Q: The target is the capsid protein small subunit from Enterobacteriaceae: MDTPYIELFAGSQQVSTTLVHFAADAGVIQEFTPLMLADNGEFKPWDGQESGKAVYLTSYPVDTSKQKSAQCYKTGIFNIAAVNWPESVDTDAKKCAAFAGSGVSVQPLAR

The starting minibinder is: SDLFSEEDIRRYAKFVKKHFPDLTEDQLFVVVFMLAYNYGGEDLSEEELESLAKMFIYKAKKYELTKEQLSEEFNEQLERILNQ

Modelled complex:
């Protein structure tokens, strides 16, 4: 089966999304960026400092000065190489621990 | 493959054509398919539906997805709905 659609749904677990509202200082966010909780239930790029604080994964690029919310992934198993990791997150162990406690996880694609 | 609700497909097609009128036929078909496949039967607000459509439009364009990659049954169903 030849479907680029598979890049949306890595692994065997069903992917789901939720509408996420961005913090005022969230900036321009690339596709597949881990998000962490900010103030007032809003989200911004995860800073890479604390394991388990990545909650959602962005589904497409967003300039938050122009668009204040977007559908983001809340569950699913994603290709670890496709994620836009902070520079300080430079090992697979740190990457796999980023989403601990979230419905999102990462691994190499099983192919 | 799964059967999609005709009511869902009709609602999604109408919404996407109204809010994103410049899509190609391939993009329209792919986006409606992704909405039905992933969110059929969901009680989505207009804000949620628009945000999902934007996400799927991005993917359809980025990966140059075509209606030929979708099930023949779905394409025939949507074509019938669009030609009514």
């Amino acid at each position: 089966m030849d479907t680029p659609y598979i890049e949306l749904f890595a692994g065997s677990q069903q992917v789901s999304t939720t509408l996420v509202h961005f913090a005022a200082d969230a900036g321009v966010i690339q596709e597949f960026t881990p998000l962490m909780l900010a103030d007032n239930g809003e989200f911004k790029p995860w800073d890479g400092q604390e394991s388990g604080k990545a909650v959602y994964l962005t589904s497409y690029p967003v300039d938050t000065s122009k668009q204040k919310s977007a559908q983001c992934y809340k569950t699913g198993i994603f290709n670890i190489a496709a994620v836009n990791w902070p520079e300080s997150v430079d090992t697979d162990a740190k990457k796999c621990a980023a989403f601990a406690g979230s419905g999102v996880s990462v691994q190499p694609l099983a192919r | 493959s799964d059967l999609f609700s005709e009511e869902d497909i009709r609602r999604y097609a109408k919404f996407v054509k109204k809010h994103f009128p410049d899509l190609t036929e391939d993009q329209l078909f792919v986006v409606v398919f992704m909405l039905a496949y992933n969110y059929g039967g969901e009680d989505l607000s207009e804000e949620e539906l628009e945000s999902l459509a934007k996400m799927f439009i991005y993917k359809a364009k980025k990966y140059e997805l075509t209606k030929e990659q979708l099930s023949e049954e779905f394409n025939e169903q949507l074509e019938r709905i669009l030609n009514q």

A: All structures and binding outcomes here come from computation, not measurement.

Q: What happens with L52G and Y58E? In binder helix 3, Leu52 rests on target Gln71, while Tyr58 hydrogen-bonds to target Glu31 and lies against target Tyr60 and Pro61.

A: Predicted affinity is lower, and the mutant has no reliable placement. Glycine may weaken the helix, and glutamate may repel target Glu31.

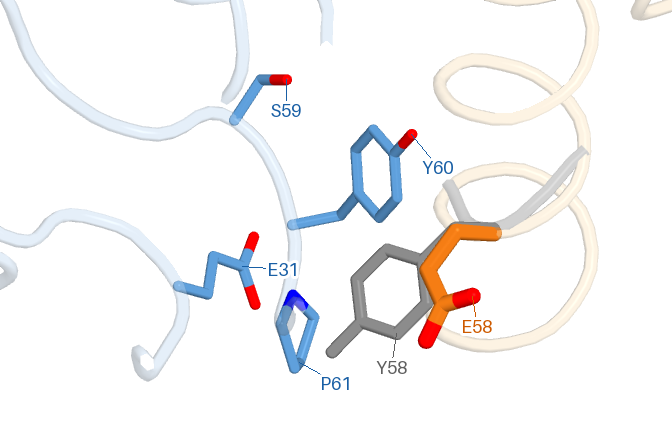
Y58E is overlaid on the earlier pose, with the old side chain gray, the new orange, and target Glu31, Tyr60 and Pro61 blue. Here and below, any dashes link polar atoms that lie close in one sampled model; the text counts only contacts that most of the models share.

Q: And Y37A with I81V, in helices 2 and 4, where neither residue steadily touches the target?

A: Predicted affinity is essentially unchanged, so neither is kept. The smaller side chains make no lasting contact either, which probably explains it.

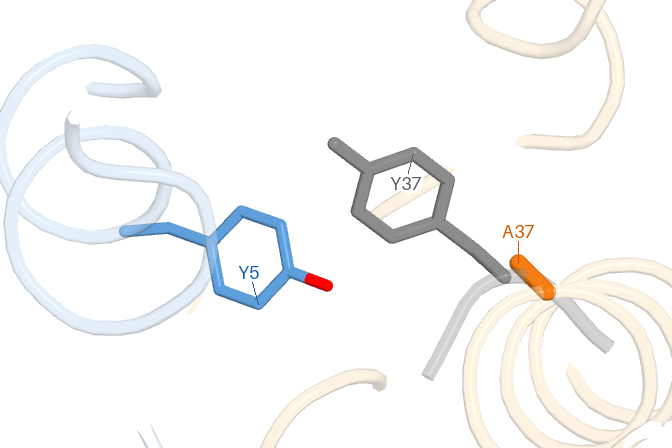
Y37A is shown with target Tyr5.

Q: Binder Tyr39 hydrogen-bonds to target Thr17, and binder Glu48 grazes target Gln71. What do Y39F and E48K do?

A: They lower predicted affinity and leave the docking uncertain. Phenylalanine lacks the bonding hydroxyl, though the charge reversal could also contribute.

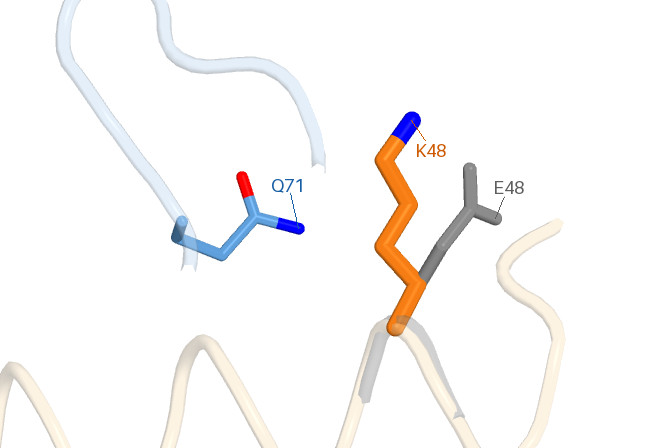
E48K is overlaid on the earlier pose beside target Gln71.

Q: What about K54G and Y58D? Binder Lys54 brushes target Tyr60 and Gln67, near where binder Tyr58 meets target Glu31.

A: This mutant has lower predicted affinity and no dependable pose. Again, a flexible glycine enters the helix and an acid replaces the ring facing target Glu31; either could hurt.

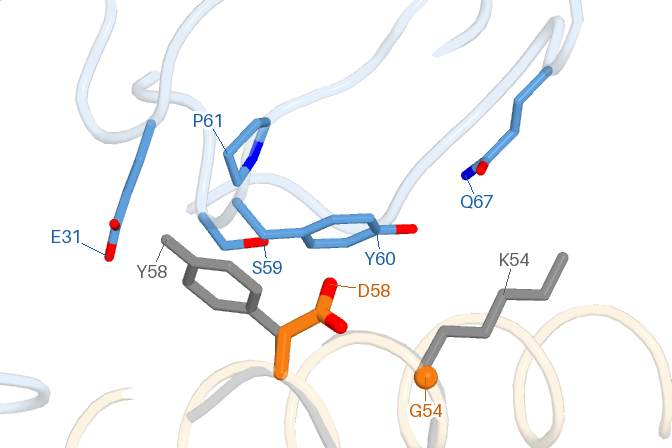
Y58D and K54G are overlaid on the earlier pose near target Glu31, Tyr60 and Gln67.

Q: M34V and M55F replace methionines, the first touching target Tyr5, the second target Thr17, Ser59 and Tyr60. How do they fare?

A: Predicted affinity comes out lower, with no clear binding mode. Branched valine and rigid phenylalanine may fit less readily than flexible methionine.

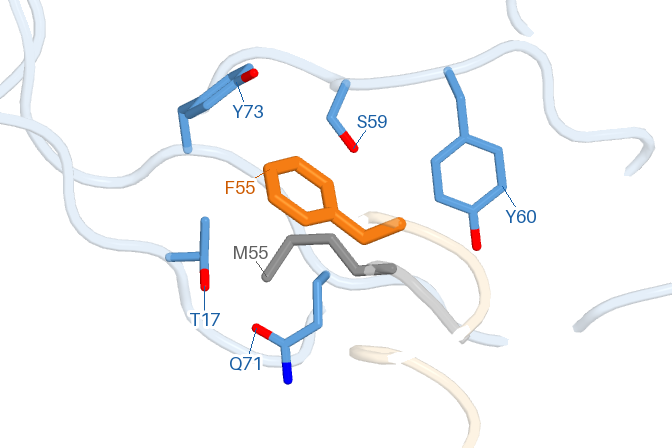
M55F appears among target Thr17, Ser59 and Tyr60.

Q: What of D43P, K54Q and K59H? The binder's loop residue Asp43 has no steady contact, its Lys54 skims target Tyr60 and Gln67, and its Lys59 forms a salt bridge with target Glu31 and bonds to the target's Ser59 backbone.

A: Predicted affinity is much higher, and this becomes the working design. Binder Gln54 hydrogen-bonds to target Gln67. Binder His59 keeps the backbone bond and trades the salt bridge for packing and a hydrogen bond with target Tyr5. Packing also develops against target Ile6 and Phe9. Binder Pro43 has no steady partner but may stiffen its loop. The substitutions' separate shares are unknown.

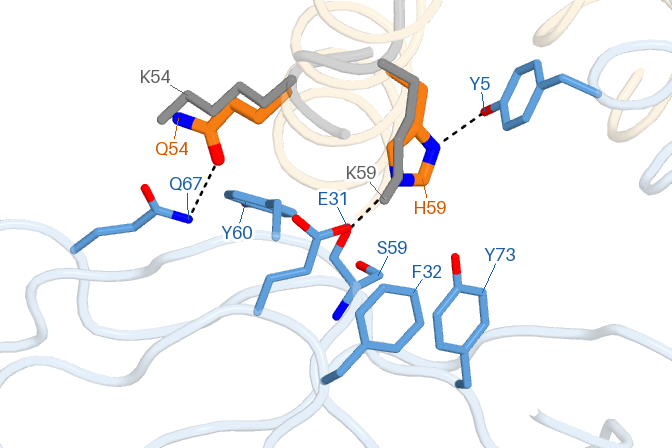
K59H and K54Q appear with target Tyr5, Glu31, Ser59 and Gln67.

Q: Binder Tyr37 now touches target Ala10 and bonds to its backbone, while binder Asn38 meets target Phe9. What follows from Y37A and N38M?

A: Higher predicted affinity, so both join the working design. Binder Ala37 scarcely reaches target Ala10, and binder Met38 lies against target Phe9. Methionine plausibly suits that ring better than polar asparagine, although no mutant isolates it.

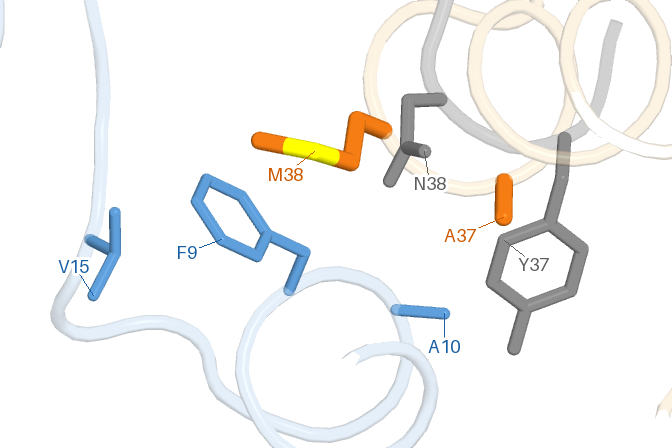
N38M and Y37A are drawn with target Phe9 and Ala10.

Q: How about L52Q and Q54N, where binder Leu52 leans on target Gln71 and binder Gln54 now only brushes target Tyr60 and Gln67?

A: Predicted affinity is much lower. Binder Gln52 bonds to target Thr17 and Gln71, and binder Asn54 meets target Tyr60, but binder Tyr39 loses its bond to target Thr17. The new glutamine may compete for that partner.

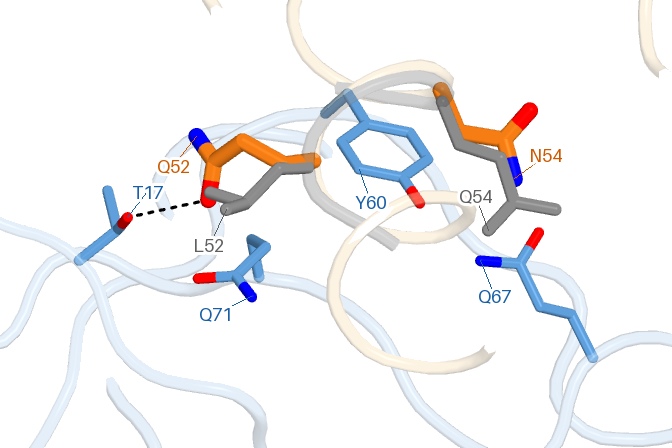
L52Q and Q54N appear with target Thr17, Tyr60, Gln67 and Gln71.

Q: Suppose those same residues become aromatic, through L52F and Q54W?

A: The result is much lower predicted affinity, without a trustworthy pose. The rings may crowd the surface around target Gln71 and Tyr60.

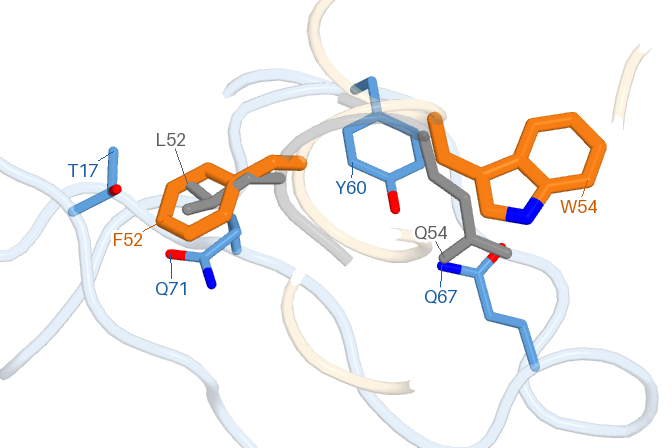
L52F and Q54W are shown near target Tyr60, Gln67 and Gln71.

Q: F56R, H59Y and L65F surround target Tyr5, which the binder's Phe56 grazes, His59 hydrogen-bonds to and Leu65 presses against. Their effect?

A: Together they make predicted affinity much lower, and placement is uncertain. Larger side chains and an added charge may disrupt this patch.

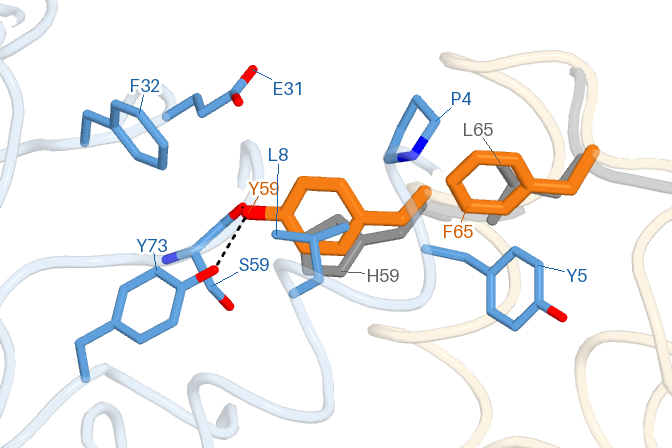
H59Y and L65F appear with target Tyr5, Leu8 and Ser59.

Q: And Y39H with E47Y? Binder Tyr39 bonds to target Thr17's side chain and backbone; binder Glu47 touches target Leu19 and bonds to target His21.

A: Predicted affinity falls much lower, with no convincing complex. Histidine may not reach as far as tyrosine, and losing the glutamate may cost another hydrogen bond.

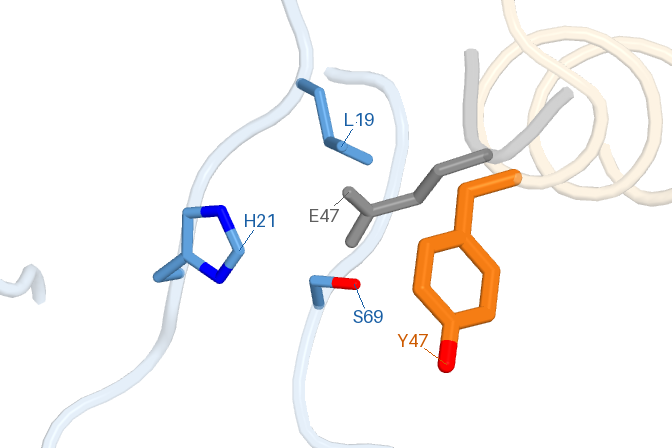
E47Y is drawn with target Leu19, His21 and Ser69.

Q: Binder Phe33 covers target Ile6 and Ala10, and binder Leu70 just reaches target Ile6. What do F33Y and L70F bring?

A: Much lower predicted affinity. Neither new residue holds a contact, and the binder's Met34 and Met38 leave target Phe9, though its Tyr63 gains target Leu8. The added hydroxyl or bulk may unsettle this nonpolar patch.

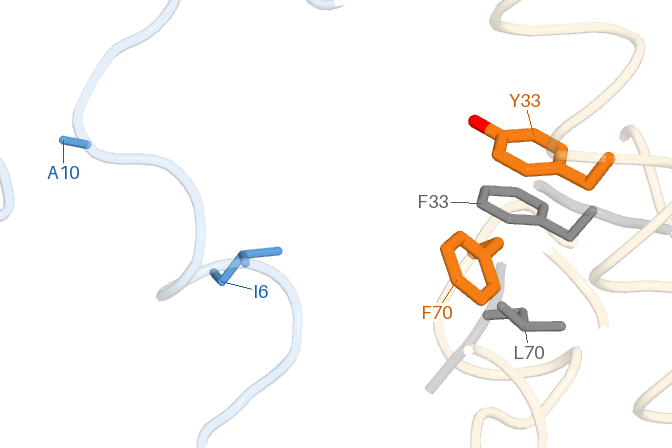
F33Y and L70F appear with target Ile6 and Ala10.

Q: What about E47R and M55F? Binder Glu47 engages target Leu19 and His21, while binder Met55 sits among target Thr17, Ser59, Tyr60 and Gln71.

A: Here predicted affinity is much lower and the pose unresolved. Both mutants containing M55F lose ground, suggesting a poor fit for the ring, but each has another substitution.

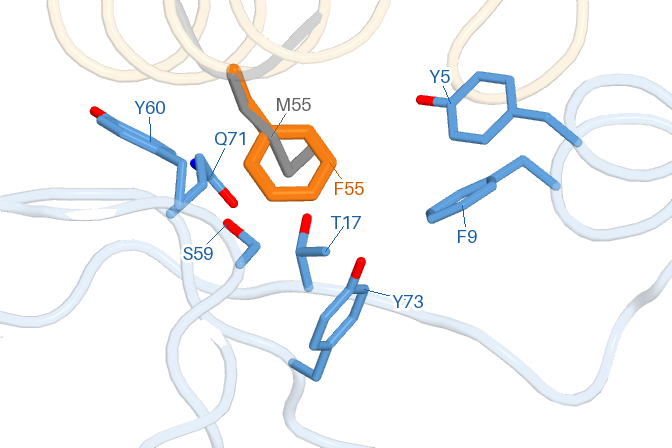
M55F is overlaid on the earlier pose among target Thr17, Ser59, Tyr60 and Gln71.

Q: And E47V with Y58W, changing that glutamate and the tyrosine bonded to target Glu31?

A: Predicted affinity is lower. Binder Trp58 still covers target Glu31, Tyr60 and Pro61, but binder Val47 hardly reaches target Leu19. Both positions lose their hydrogen bonds, which packing apparently cannot replace.

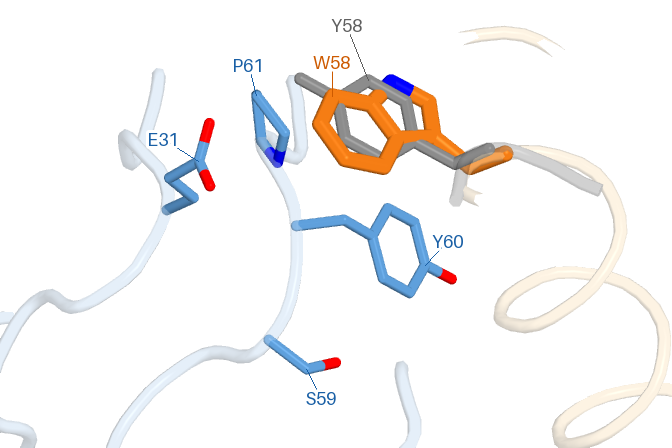
Y58W is shown against target Glu31, Tyr60 and Pro61.

Q: How do L52H and Y58R fare, replacing the leucine on target Gln71 and that same tyrosine?

A: They give much lower predicted affinity and no settled docking. Arginine could in principle pair with target Glu31, but losing the aromatic ring, or adding histidine at binder position 52, may cost more.

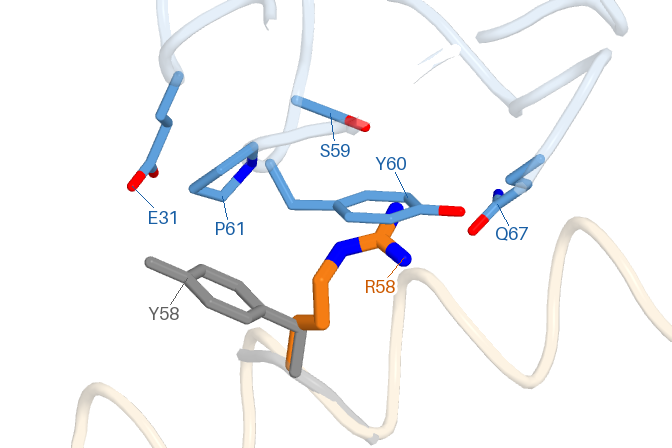
Y58R is overlaid on the earlier pose near target Glu31, Tyr60 and Pro61.

Q: Q54K and H59K restore the starting lysines, replacing the glutamine skimming target Gln67 and the histidine bonded to target Tyr5. What happens?

A: Predicted affinity ends up much lower. Binder Lys54 makes only glancing contact. Binder Lys59 regains its salt bridge and touches target Tyr5 and Leu8, but the hydrogen bond to Tyr5 disappears, as does binder Tyr63's packing there. Since binder Pro43 remains, the glutamine and histidine seem important, singly or together.

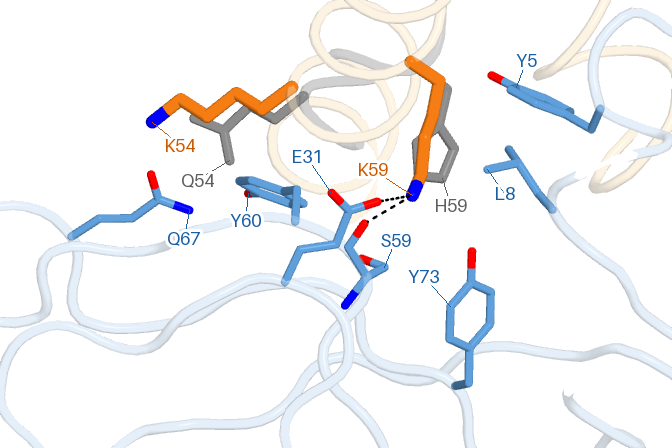
H59K and Q54K appear with target Tyr5, Glu31, Tyr60 and Gln67.

Q: What of L52A and E72K? Binder Leu52 contacts target Gln71, while Glu72, in binder helix 4, has no steady target partner.

A: Predicted affinity is higher, and the working design takes both. Binder Ala52 only grazes target Gln71, and binder Lys72 makes no lasting contact. Binder Tyr39 gains a bond to target Gln71, binder Ser51 shifts its bond from that side chain to target Tyr60, and binder Glu48 meets target Leu19. Alanine may make room for its neighbours while supporting the helix better than glycine, though the charge change could contribute.

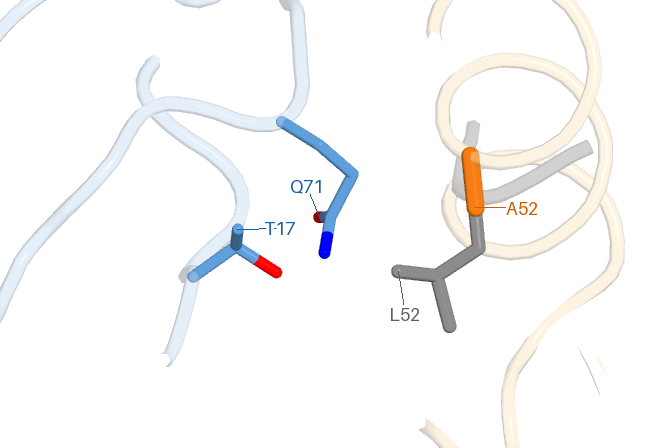
L52A is drawn with target Thr17 and Gln71.

Q: And E48A, M55L and L65V? The old residues lie, respectively, against target Leu19, target Thr17, Ser59 and Tyr60, and target Tyr5 and Ile6.

A: Much lower predicted affinity follows, with no reliable pose. Shortening these side chains probably loosens packing across the interface.

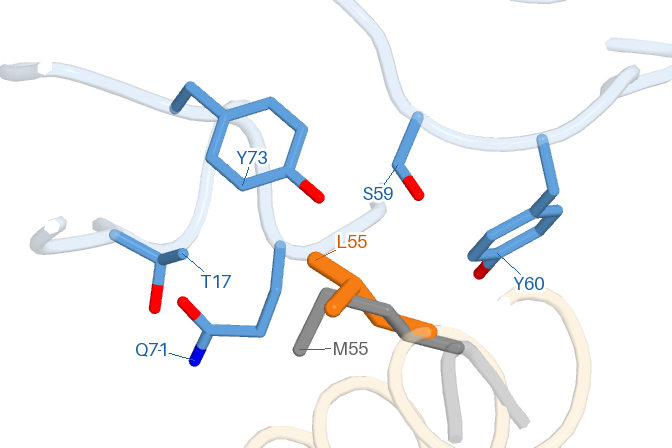
M55L appears among target Thr17, Ser59 and Tyr60.

Q: Binder Met38 rests on target Phe9, and binder Gln54 now bonds to target Tyr60 and Gln67. What do M38L and Q54H do?

A: They leave predicted affinity much lower. Binder Leu38 still meets target Phe9, and binder His54 touches target Tyr60 without either hydrogen bond. Those losses may outweigh packing gained at target Ala10 and Gln71, though leucine's shape could also matter.

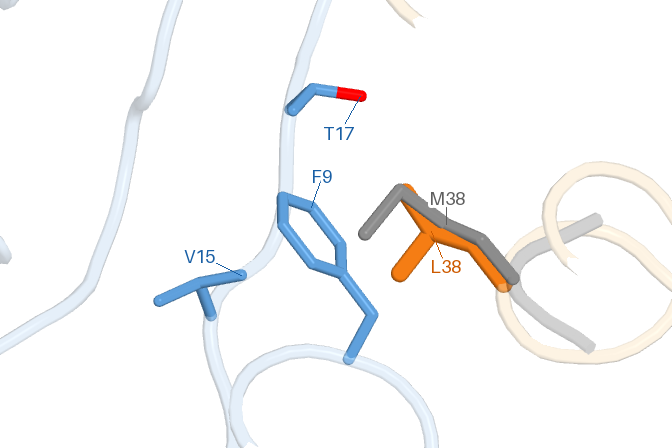
M38L is shown with target Phe9, Val15 and Thr17.

Q: Which design is best overall?

A: The one carrying Y37A, N38M, D43P, L52A, K54Q, K59H and E72K, with a confidently modelled interface and much higher predicted affinity than the start: SDLFSEEDIRRYAKFVKKHFPDLTEDQLFVVVFMLAAMYGGEPLSEEELESAAQMFIYHAKKYELTKEQLSKEFNEQLERILNQ

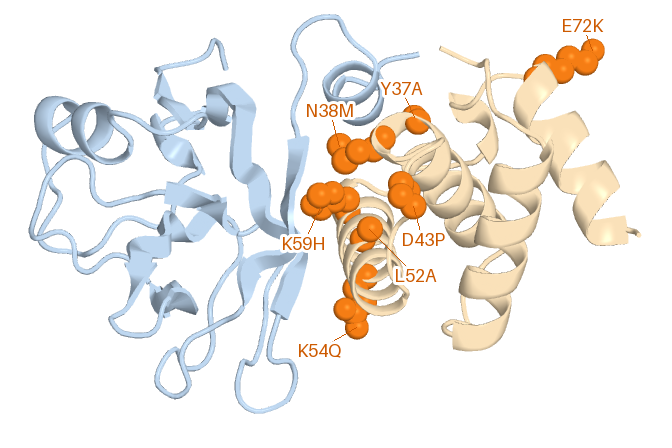
The final complex shows the target pale blue, the binder pale orange and the substituted side chains as orange spheres.

Q: What does this target want from a binder?

A: The predictions favor nonpolar side chains in binder helix 2, with Phe33, Met34 and Met38 covering the target's Ile6 and Phe9, plus a tyrosine at 39 bonding to target Thr17 and Gln71.

In helix 3, they favor glutamates at 47 and 48 against target Leu19, small Ser51 and Ala52 near target Gln71, an amide-bearing Gln54 for target Tyr60 and Gln67, and flexible Met55 between target Thr17 and Tyr60. The binder's aromatic Tyr58 and positive Lys62 hold target Glu31, while its His59, Tyr63 and Leu65 surround target Tyr5.

They disfavor glycine in helix 3, charge at binder position 58, rings at 52, 54 or 55, and losing the hydrogen bonds at 39, 47, 54, 58 or 59. Each warning is an inference from substitutions made in combination.